Interviewer: The target is the plasmid maintenance system killer protein, or possibly one domain of it.
Target sequence: MQMRAFAKLNAIDAAIHLKDLHLPPSNRFEALKGERKEQYSIRINDRWRICFEWRNGNAEEVEIVDYH
Starting binder, a nanobody numbered sequentially along the chain: QVQLQESGGGLVQAGGSLRLSCAASGSDFSFDVMGWYRQAPGKQRELVAVIDSRDTDYADSVKGRFTISRDNAKNTVYLQMDSLRPEDTAVYYCNAYRFRGRIKPYWGQGTQVTVSS

Folding the sequences together gives this model.
């Protein structure tokens, strides 16, 4: 596990609103489409993202995904 | 209910060593990822080491001096701290996550490490 990935888990947990994850801009926060519709992601680095669902103010079903 | 408990802190002279332990109690599941943070007075807490099932990673400030490890049979994570410096003085917290279901952090209460010059 990269240090950046672990720190991002803490950031997701600390977010009060989903929109808080737009900052810092390096998160490249996005709502996903297609098969991952209703999921969101934030960037770890050029290769990896954290994907998750947002339900009742909480992140759920976290997955670290290779975007390579 | 799962609780994390740190131990092994104390007072040590610069150049010395300490080994911190963090044990999970009240749980029959293992965590996907565990790590150690530290927070010195008046500073923001700092992530120093992380471990998952296969790999470890460290903050640059502790590389070569600190070693994180885990014992899955005991549901315990360790931080071996060698060549300690006064700037390593802080409260050390363990933190863990599992990815299934609602993500939430599990935190210990912290253990004080003081390095005298």
């Amino acid at each position: 596990m990269q240090m950046r990935a672990f720190a991002k888990l803490n950031a997701i947990d600390a977010a009060i609103h989903l929109k808080d994850l737009h900052l810092p801009p390096s998160n490249r926060f996005e709502a996903l489409k297609g098969e991952r519709k209703e999921q969101y992601s934030i960037r770890i680095n050029d290769r990896w993202r954290i994907c998750f669902e947002w339900r009742n103010g909480n992140a759920e079903e976290v997955e670290i995904v290779d975007y390579h | 209910q799962v609780q994390l408990q740190e131990s092994g802190g104390g007072l040590v002279q610069a150049g010395g060593s300490l080994r911190l332990s963090c044990a999970a109690s009240g749980s029959d599941f293992s965590f996907d990822v565990m790590g150690w943070y530290r927070q010195a007075p008046g500073k923001q807490r700092e992530l120093v080491a992380v471990i998952d099932s296969r790999d470890t990673d460290y903050a640059d400030s502790v590389k070569g001096r600190f070693t994180i490890s885990r014992d899955n049979a005991k549901n315990t994570v360790y931080l071996q701290m060698d060549s300690l410096r006064p700037e390593d003085t802080a409260v050390y917290y363990c933190n863990a996550y599992r990815f299934r279901g609602r993500i939430k952090p599990y935190w210990g209460q912290g253990t004080q490490v003081t390095v005298s010059s």
Each effect we discuss is read from how a structure prediction model scores the interface, so structures and outcomes alike are computed, not measured. What is the net effect on predicted binding when the working design is altered to give the Ala59Val, Ile103Trp variant?

Designer: A net loss in predicted binding, so the working design stays as it is. Ala59, in CDR2, only grazes the target's Met3. Ile103, in CDR3, does much more: it packs against the target's Leu9, Ala59 and Val62, and its backbone pairs with that of the target's Ala59. The model finds no reliable placement for the variant, so its new contacts are unknown. Tryptophan's bulk may be too much for the space isoleucine fills, but the two mutations come together and neither can be blamed alone.

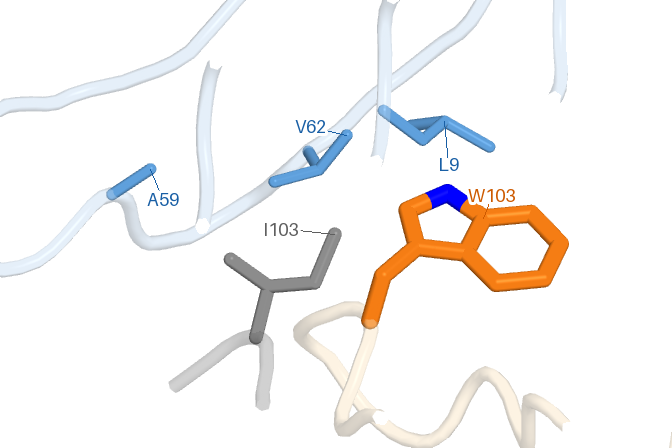
Ile103Trp beside the target's Leu9, Ala59 and Val62, with the old side chain in gray, the new one in orange and the target's residues in blue. Throughout, dashed lines are the polar contacts of just the one model drawn; some don't hold up in repeat predictions, and the text doesn't count them.

Interviewer: Would swapping the working design for the Tyr97Lys variant improve our predicted hit against the target?

Designer: No, it's a large predicted setback, and the mutation is dropped. Tyr97 is in CDR3, where it packs on the target's Phe6, Leu9 and Asn10 and hydrogen-bonds to both the side chain and the backbone of Asn10. With lysine, the prediction doesn't settle on a dependable pose. A likely reason is that a charged, flexible chain is a poor partner for the greasy surface of Phe6 and Leu9.

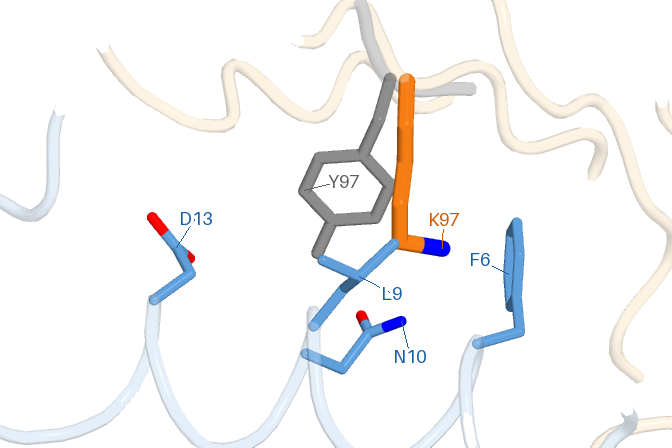
Tyr97Lys, laid onto the earlier design's pose, near the target's Phe6, Leu9, Asn10 and Asp13.

Interviewer: Does Gly101Asp reduce predicted binding to the target?

Designer: Yes, the model expects it to reduce binding, so glycine stays. Gly101, in CDR3, has no side chain to offer; it works through its backbone, which hydrogen-bonds to the target's Glu61. The aspartate variant has no trustworthy pose to compare. Still, aspartate puts a negative charge beside a glutamate that is also negative, and repulsion between them probably contributes.

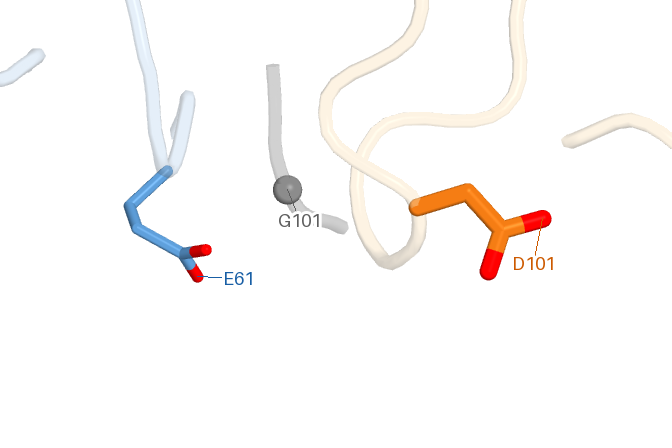
Gly101Asp, laid onto the earlier design's pose, beside the target's Glu61.

Interviewer: Does Phe99Ser bring about stronger predicted binding than that of the working design?

Designer: No, predicted binding weakens, and the working design is unchanged. Phe99 sits in CDR3 and packs on the target's Leu9, Val62 and Ile64, while its backbone pairs with that of Val62. The model can't place the serine variant with confidence. Serine is small and polar, so it presumably can't cover the hydrophobic surface that the phenylalanine ring covers.

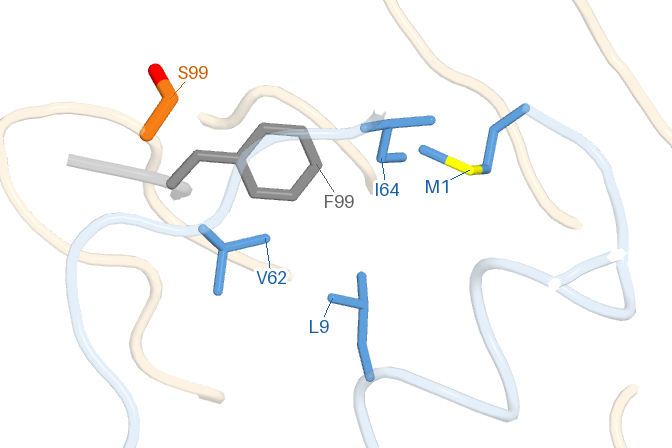
Phe99Ser, laid onto the earlier design's pose, near the target's Met1, Leu9, Val62 and Ile64.

Interviewer: So if I introduce Tyr97Gln, does predicted binding go down?

Designer: Yes, it drops by a large margin in the model, and Tyr97 remains. This is the same CDR3 tyrosine that packs on the target's Phe6, Leu9 and Asn10 and hydrogen-bonds to Asn10. Again the pose is too uncertain to read. Glutamine has no charge, so charge can't be the whole problem at this position; the loss of a large, partly hydrophobic ring is a plausible common factor.

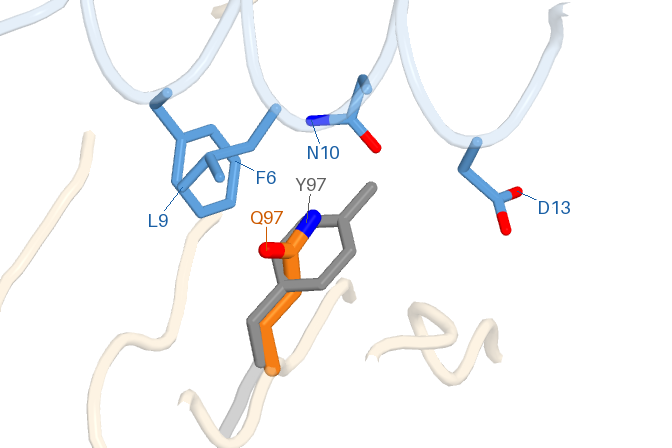
Tyr97Gln near the target's Phe6, Leu9, Asn10 and Asp13.

Interviewer: What is the net effect on predicted binding when the working design is altered to give the Tyr97Ile, Ile103Leu variant?

Designer: A large net gain in predicted binding, and this variant becomes the working design. Ile97 gives up the hydrogen bonds to the target's Asn10 but still packs on Phe6 and Leu9. Leu103 keeps its backbone pairing with the target's Ala59 and its packing on Leu9 and Ala59; it loses Val62 and reaches Ile12 and Asp13 instead. Some contacts elsewhere disappear, including Phe99's backbone pairing with Val62. The gain probably reflects a better hydrophobic fit, though the pair can't be split into separate contributions.

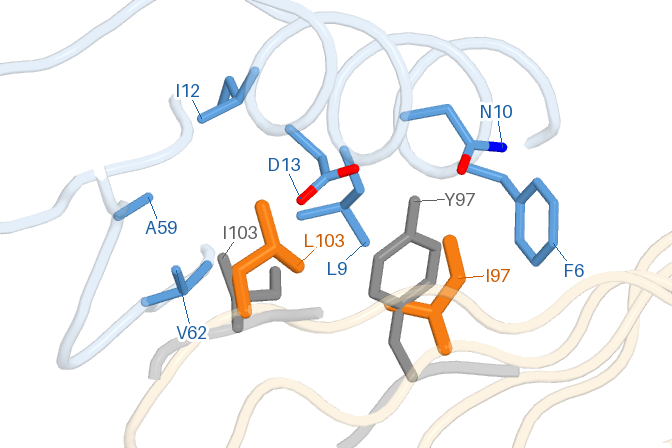
Tyr97Ile and Ile103Leu among the target's Phe6, Leu9, Asn10, Ile12, Asp13, Ala59 and Val62.

Interviewer: Would swapping the working design for the Gly101Ser variant improve our predicted hit against the target?

Designer: No, it's a lateral change in the predictions, so glycine is kept. The backbone pairing between residue 101 and the target's Glu61 is the same before and after. Serine is small and uncharged, which probably explains why it is tolerated next to that glutamate.

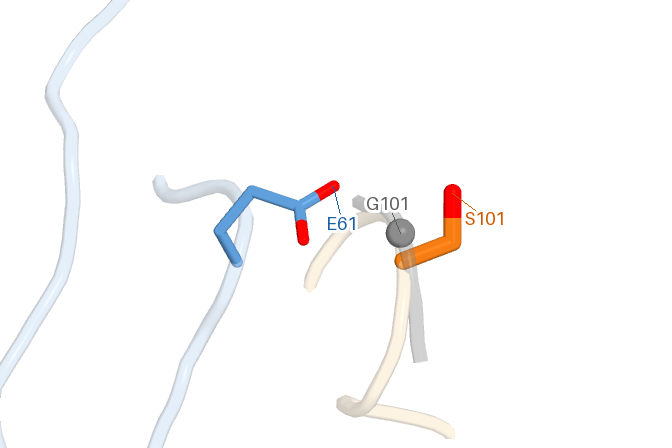
Gly101Ser beside the target's Glu61.

Interviewer: Does Pro105Ala reduce predicted binding to the target?

Designer: No, the model has it increasing binding, and the alanine is carried forward. Pro105 lies near the end of CDR3 and packs on the target's Asp13. Ala105 keeps that packing and adds a hydrogen bond from its own backbone to Asp13. Proline's ring limits the hydrogen bonding its backbone can do, so removing it is a reasonable explanation for the gain.

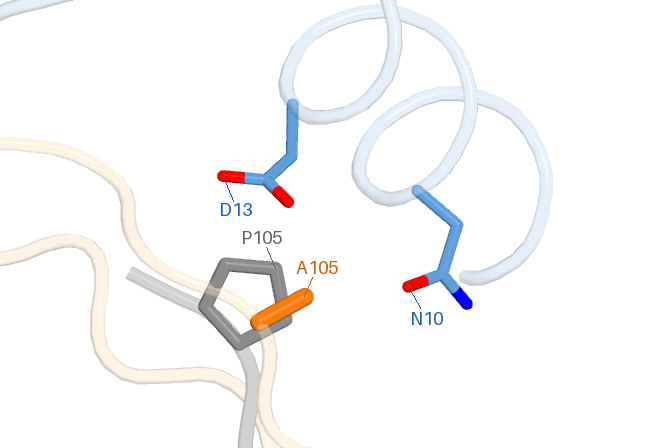
Pro105Ala near the target's Asn10 and Asp13.

Interviewer: Does Asn95Met bring about stronger predicted binding than that of the working design?

Designer: No, predicted binding weakens greatly, and Asn95 stays. In the working design this CDR3 residue packs on the target's Phe6 and hydrogen-bonds to Asn10. Met95 packs on both but can't replace the hydrogen bond, and the framework residue Tyr37 loses its own bond to Asn10 as well. Leaving Asn10 without these polar partners is the likely cost.

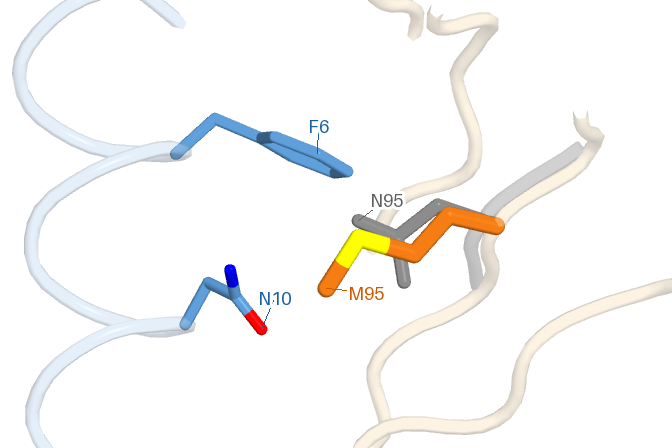
Asn95Met near the target's Phe6 and Asn10.

Interviewer: So if I introduce Asp57His and Phe99Tyr, does predicted binding go down?

Designer: No, it holds steady in the model, and the working design stays put. Asp57, in CDR2, packs on the target's Gln2 and Met3 and hydrogen-bonds to the backbone of Met3; His57 keeps the packing and loses the bond. Tyr99 packs on Met1, Leu9 and Val62 just as Phe99 does, presumably because it is also a large aromatic. With both changed at once, a small effect of one could hide an opposite effect of the other.

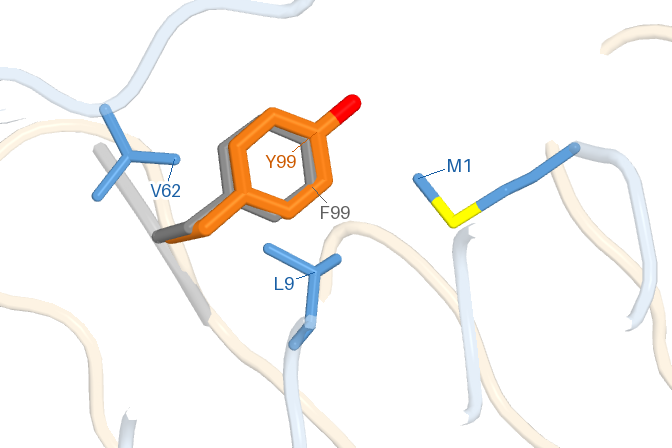
Phe99Tyr near the target's Met1, Leu9 and Val62.

Interviewer: What is the net effect on predicted binding when the working design is altered to give the Leu103Val variant?

Designer: A large net loss in predicted binding, so leucine remains. Leu103 packs on the target's Ile12, Asp13 and Ala59. Val103 keeps the backbone pairing with Ala59 and touches Val62, but no longer packs on Ile12 or Asp13. Its shorter side chain probably falls short of them.

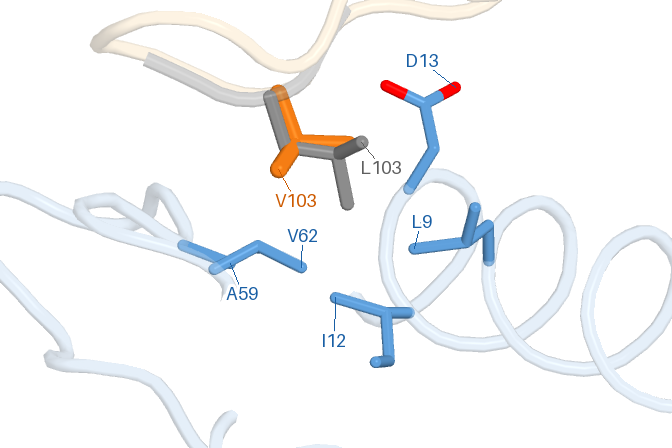
Leu103Val among the target's Leu9, Ile12, Asp13, Ala59 and Val62.

Interviewer: Would swapping the working design for the Tyr58Phe, Leu103Asn variant improve our predicted hit against the target?

Designer: No, it's a predicted setback, and neither mutation is kept. Residue 58, in CDR2, only brushes the target's Met3 either way. Asn103 gains a hydrogen bond to the backbone of the target's Leu9 and keeps the pairing with Ala59, but the packing on Ile12 and Asp13 goes. A polar side chain seems a poor trade for leucine here, though the paired change leaves some doubt.

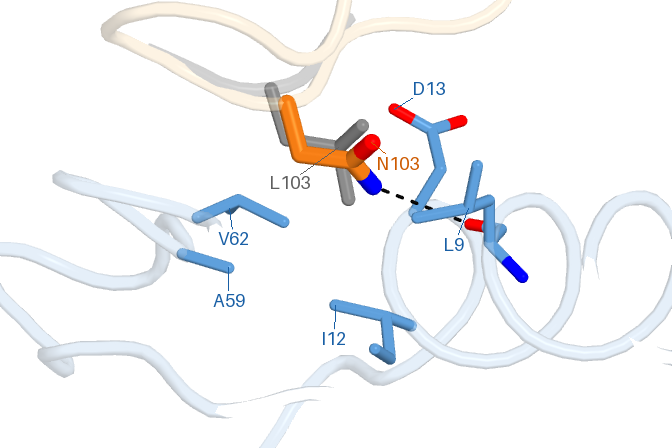
Leu103Asn among the target's Leu9, Ile12, Asp13, Ala59 and Val62.

Interviewer: Does Leu103Ala reduce predicted binding to the target?

Designer: Yes, the predicted reduction is large, and Leu103 stays. Ala103 still pairs with the target's Ala59 through its backbone and packs on it, but the contacts with Ile12 and Asp13 vanish, and Phe99 stops packing on Met1. Alanine is probably just too small to fill the space.

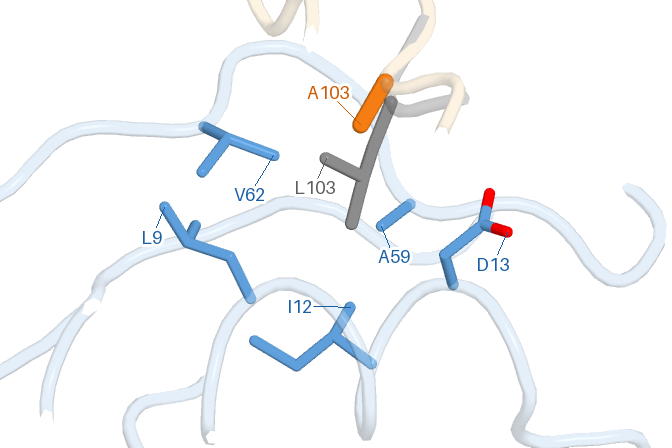
Leu103Ala among the target's Leu9, Ile12, Asp13, Ala59 and Val62.

Interviewer: Does Ile97Arg bring about stronger predicted binding than that of the working design?

Designer: No, binding is predicted to be far weaker, so Ile97 is retained. On paper arginine gains a lot: a salt bridge with the target's Asp13, a hydrogen bond to Asn10 and packing on Leu9 and Asn10. But it no longer packs on Phe6, Asn95 loses its hydrogen bond to Asn10, and Ala105 stops packing on Asp13. The new polar contacts apparently don't make up for the lost hydrophobic one and the disturbance around it.

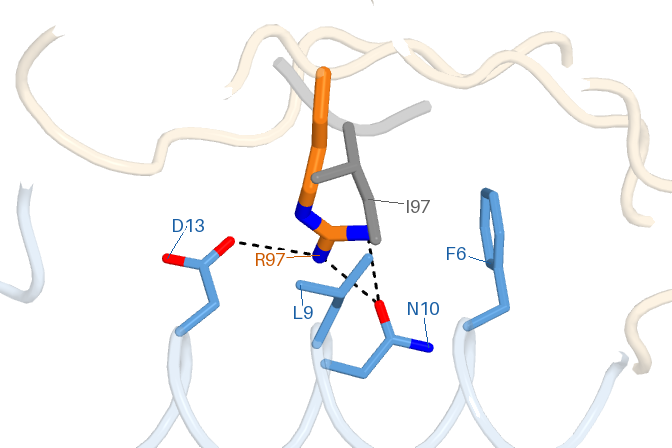
Ile97Arg near the target's Phe6, Leu9, Asn10 and Asp13.

Interviewer: So if I introduce Leu103Ile and Lys104Arg, does predicted binding go down?

Designer: Yes, it drops in the model, and the working design holds its place. The contacts don't explain this. Ile103 packs on everything Leu103 does, plus the target's Leu9 and Val62, and keeps the backbone pairing. Residue 104, also in CDR3, just skims Asp13 as either lysine or arginine. Which mutation costs more is unresolved.

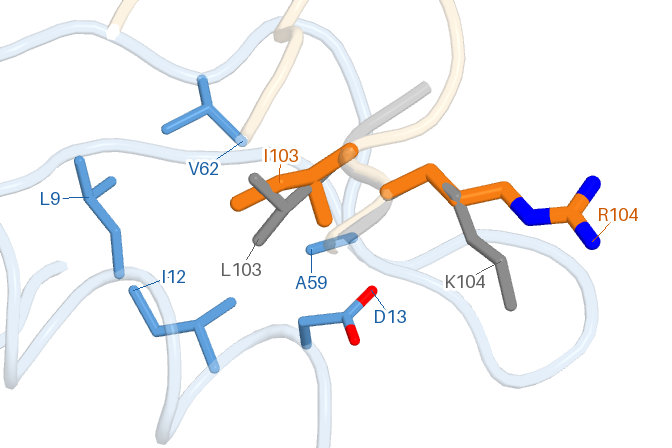
Leu103Ile and Lys104Arg near the target's Leu9, Ile12, Asp13, Ala59 and Val62.

Interviewer: What is the net effect on predicted binding when the working design is altered to give the Met34Phe, Asp55Gln variant?

Designer: No net effect in the predictions, so the candidate isn't adopted. Residue 34, in CDR1, has only marginal contact with the target's Phe6, and residue 55, in CDR2, is similarly marginal against Met1. Neither changes with the mutations. Ile97 does lose its packing on Leu9, with no visible penalty overall.

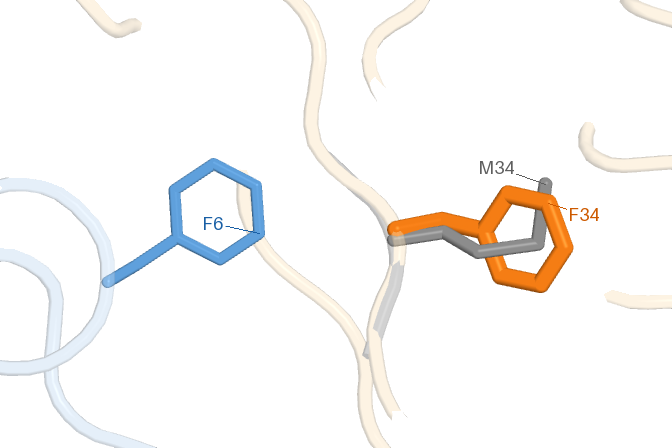
Met34Phe near the target's Phe6.

Interviewer: Would swapping the working design for the Asn95Tyr variant improve our predicted hit against the target?

Designer: No, it's a large predicted setback, and Asn95 stays. Tyr95 still packs on the target's Phe6, but the hydrogen bond to Asn10 is gone, and so is the one from Ala105's backbone to Asp13. Tyrosine is polar enough to hydrogen-bond, yet it is much bulkier than asparagine, and its size may be what disrupts this spot.

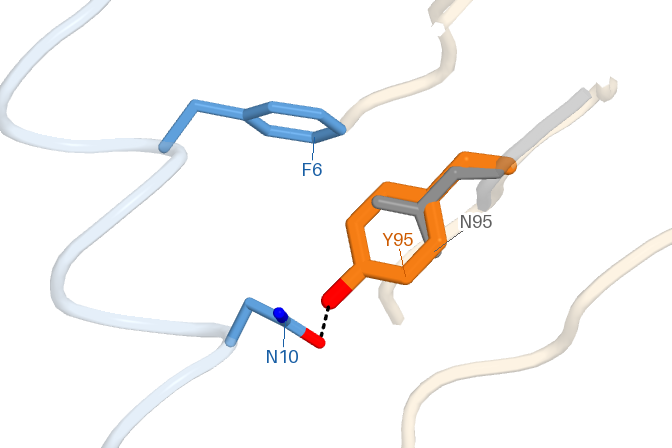
Asn95Tyr near the target's Phe6 and Asn10.

Interviewer: Which design stands at the end, and what does this target want from a binder?

Designer: The best candidate carries Tyr97Ile, Ile103Leu and Pro105Ala, and is predicted to bind far better than the start.
Final design: QVQLQESGGGLVQAGGSLRLSCAASGSDFSFDVMGWYRQAPGKQRELVAVIDSRDTDYADSVKGRFTISRDNAKNTVYLQMDSLRPEDTAVYYCNAIRFRGRLKAYWGQGTQVTVSS

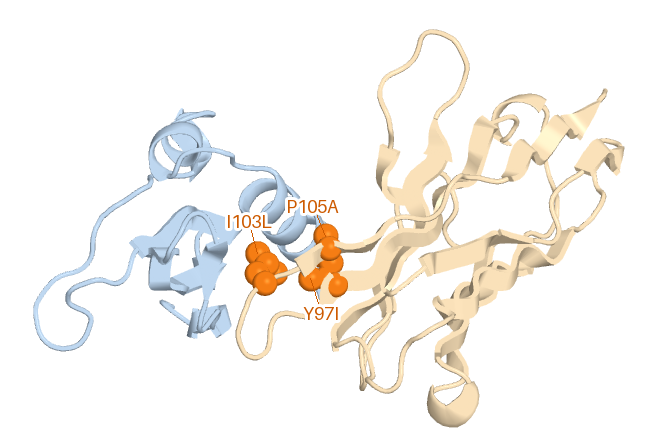
The whole final complex, with the target in pale blue, the binder in pale orange and the side chains that differ from the start as orange spheres.

Designer: The predictions favor a CDR3 that matches a mostly hydrophobic surface and satisfies a few polar points. Position 97 faces the target's Phe6 and Leu9 and wants a hydrophobic side chain; lysine, glutamine and arginine all do badly there. Position 103 wants leucine, long enough to reach Ile12 and Asp13. Valine and alanine fall short, while the cases against tryptophan, asparagine and isoleucine are less certain because each came with a second mutation. Position 99 wants a large aromatic over Met1, Leu9 and Val62, not serine.

Position 95 wants asparagine, to hydrogen-bond with the target's Asn10. Position 101 wants something small and uncharged beside Glu61, so avoid aspartate. At 105, alanine is favored over proline, with its backbone bonding to Asp13. CDR2 and the framework also touch Met1, Met3 and Phe6, but those positions are barely tested here. The broader lesson is that a new hydrogen bond or salt bridge isn't expected to help if it costs good packing.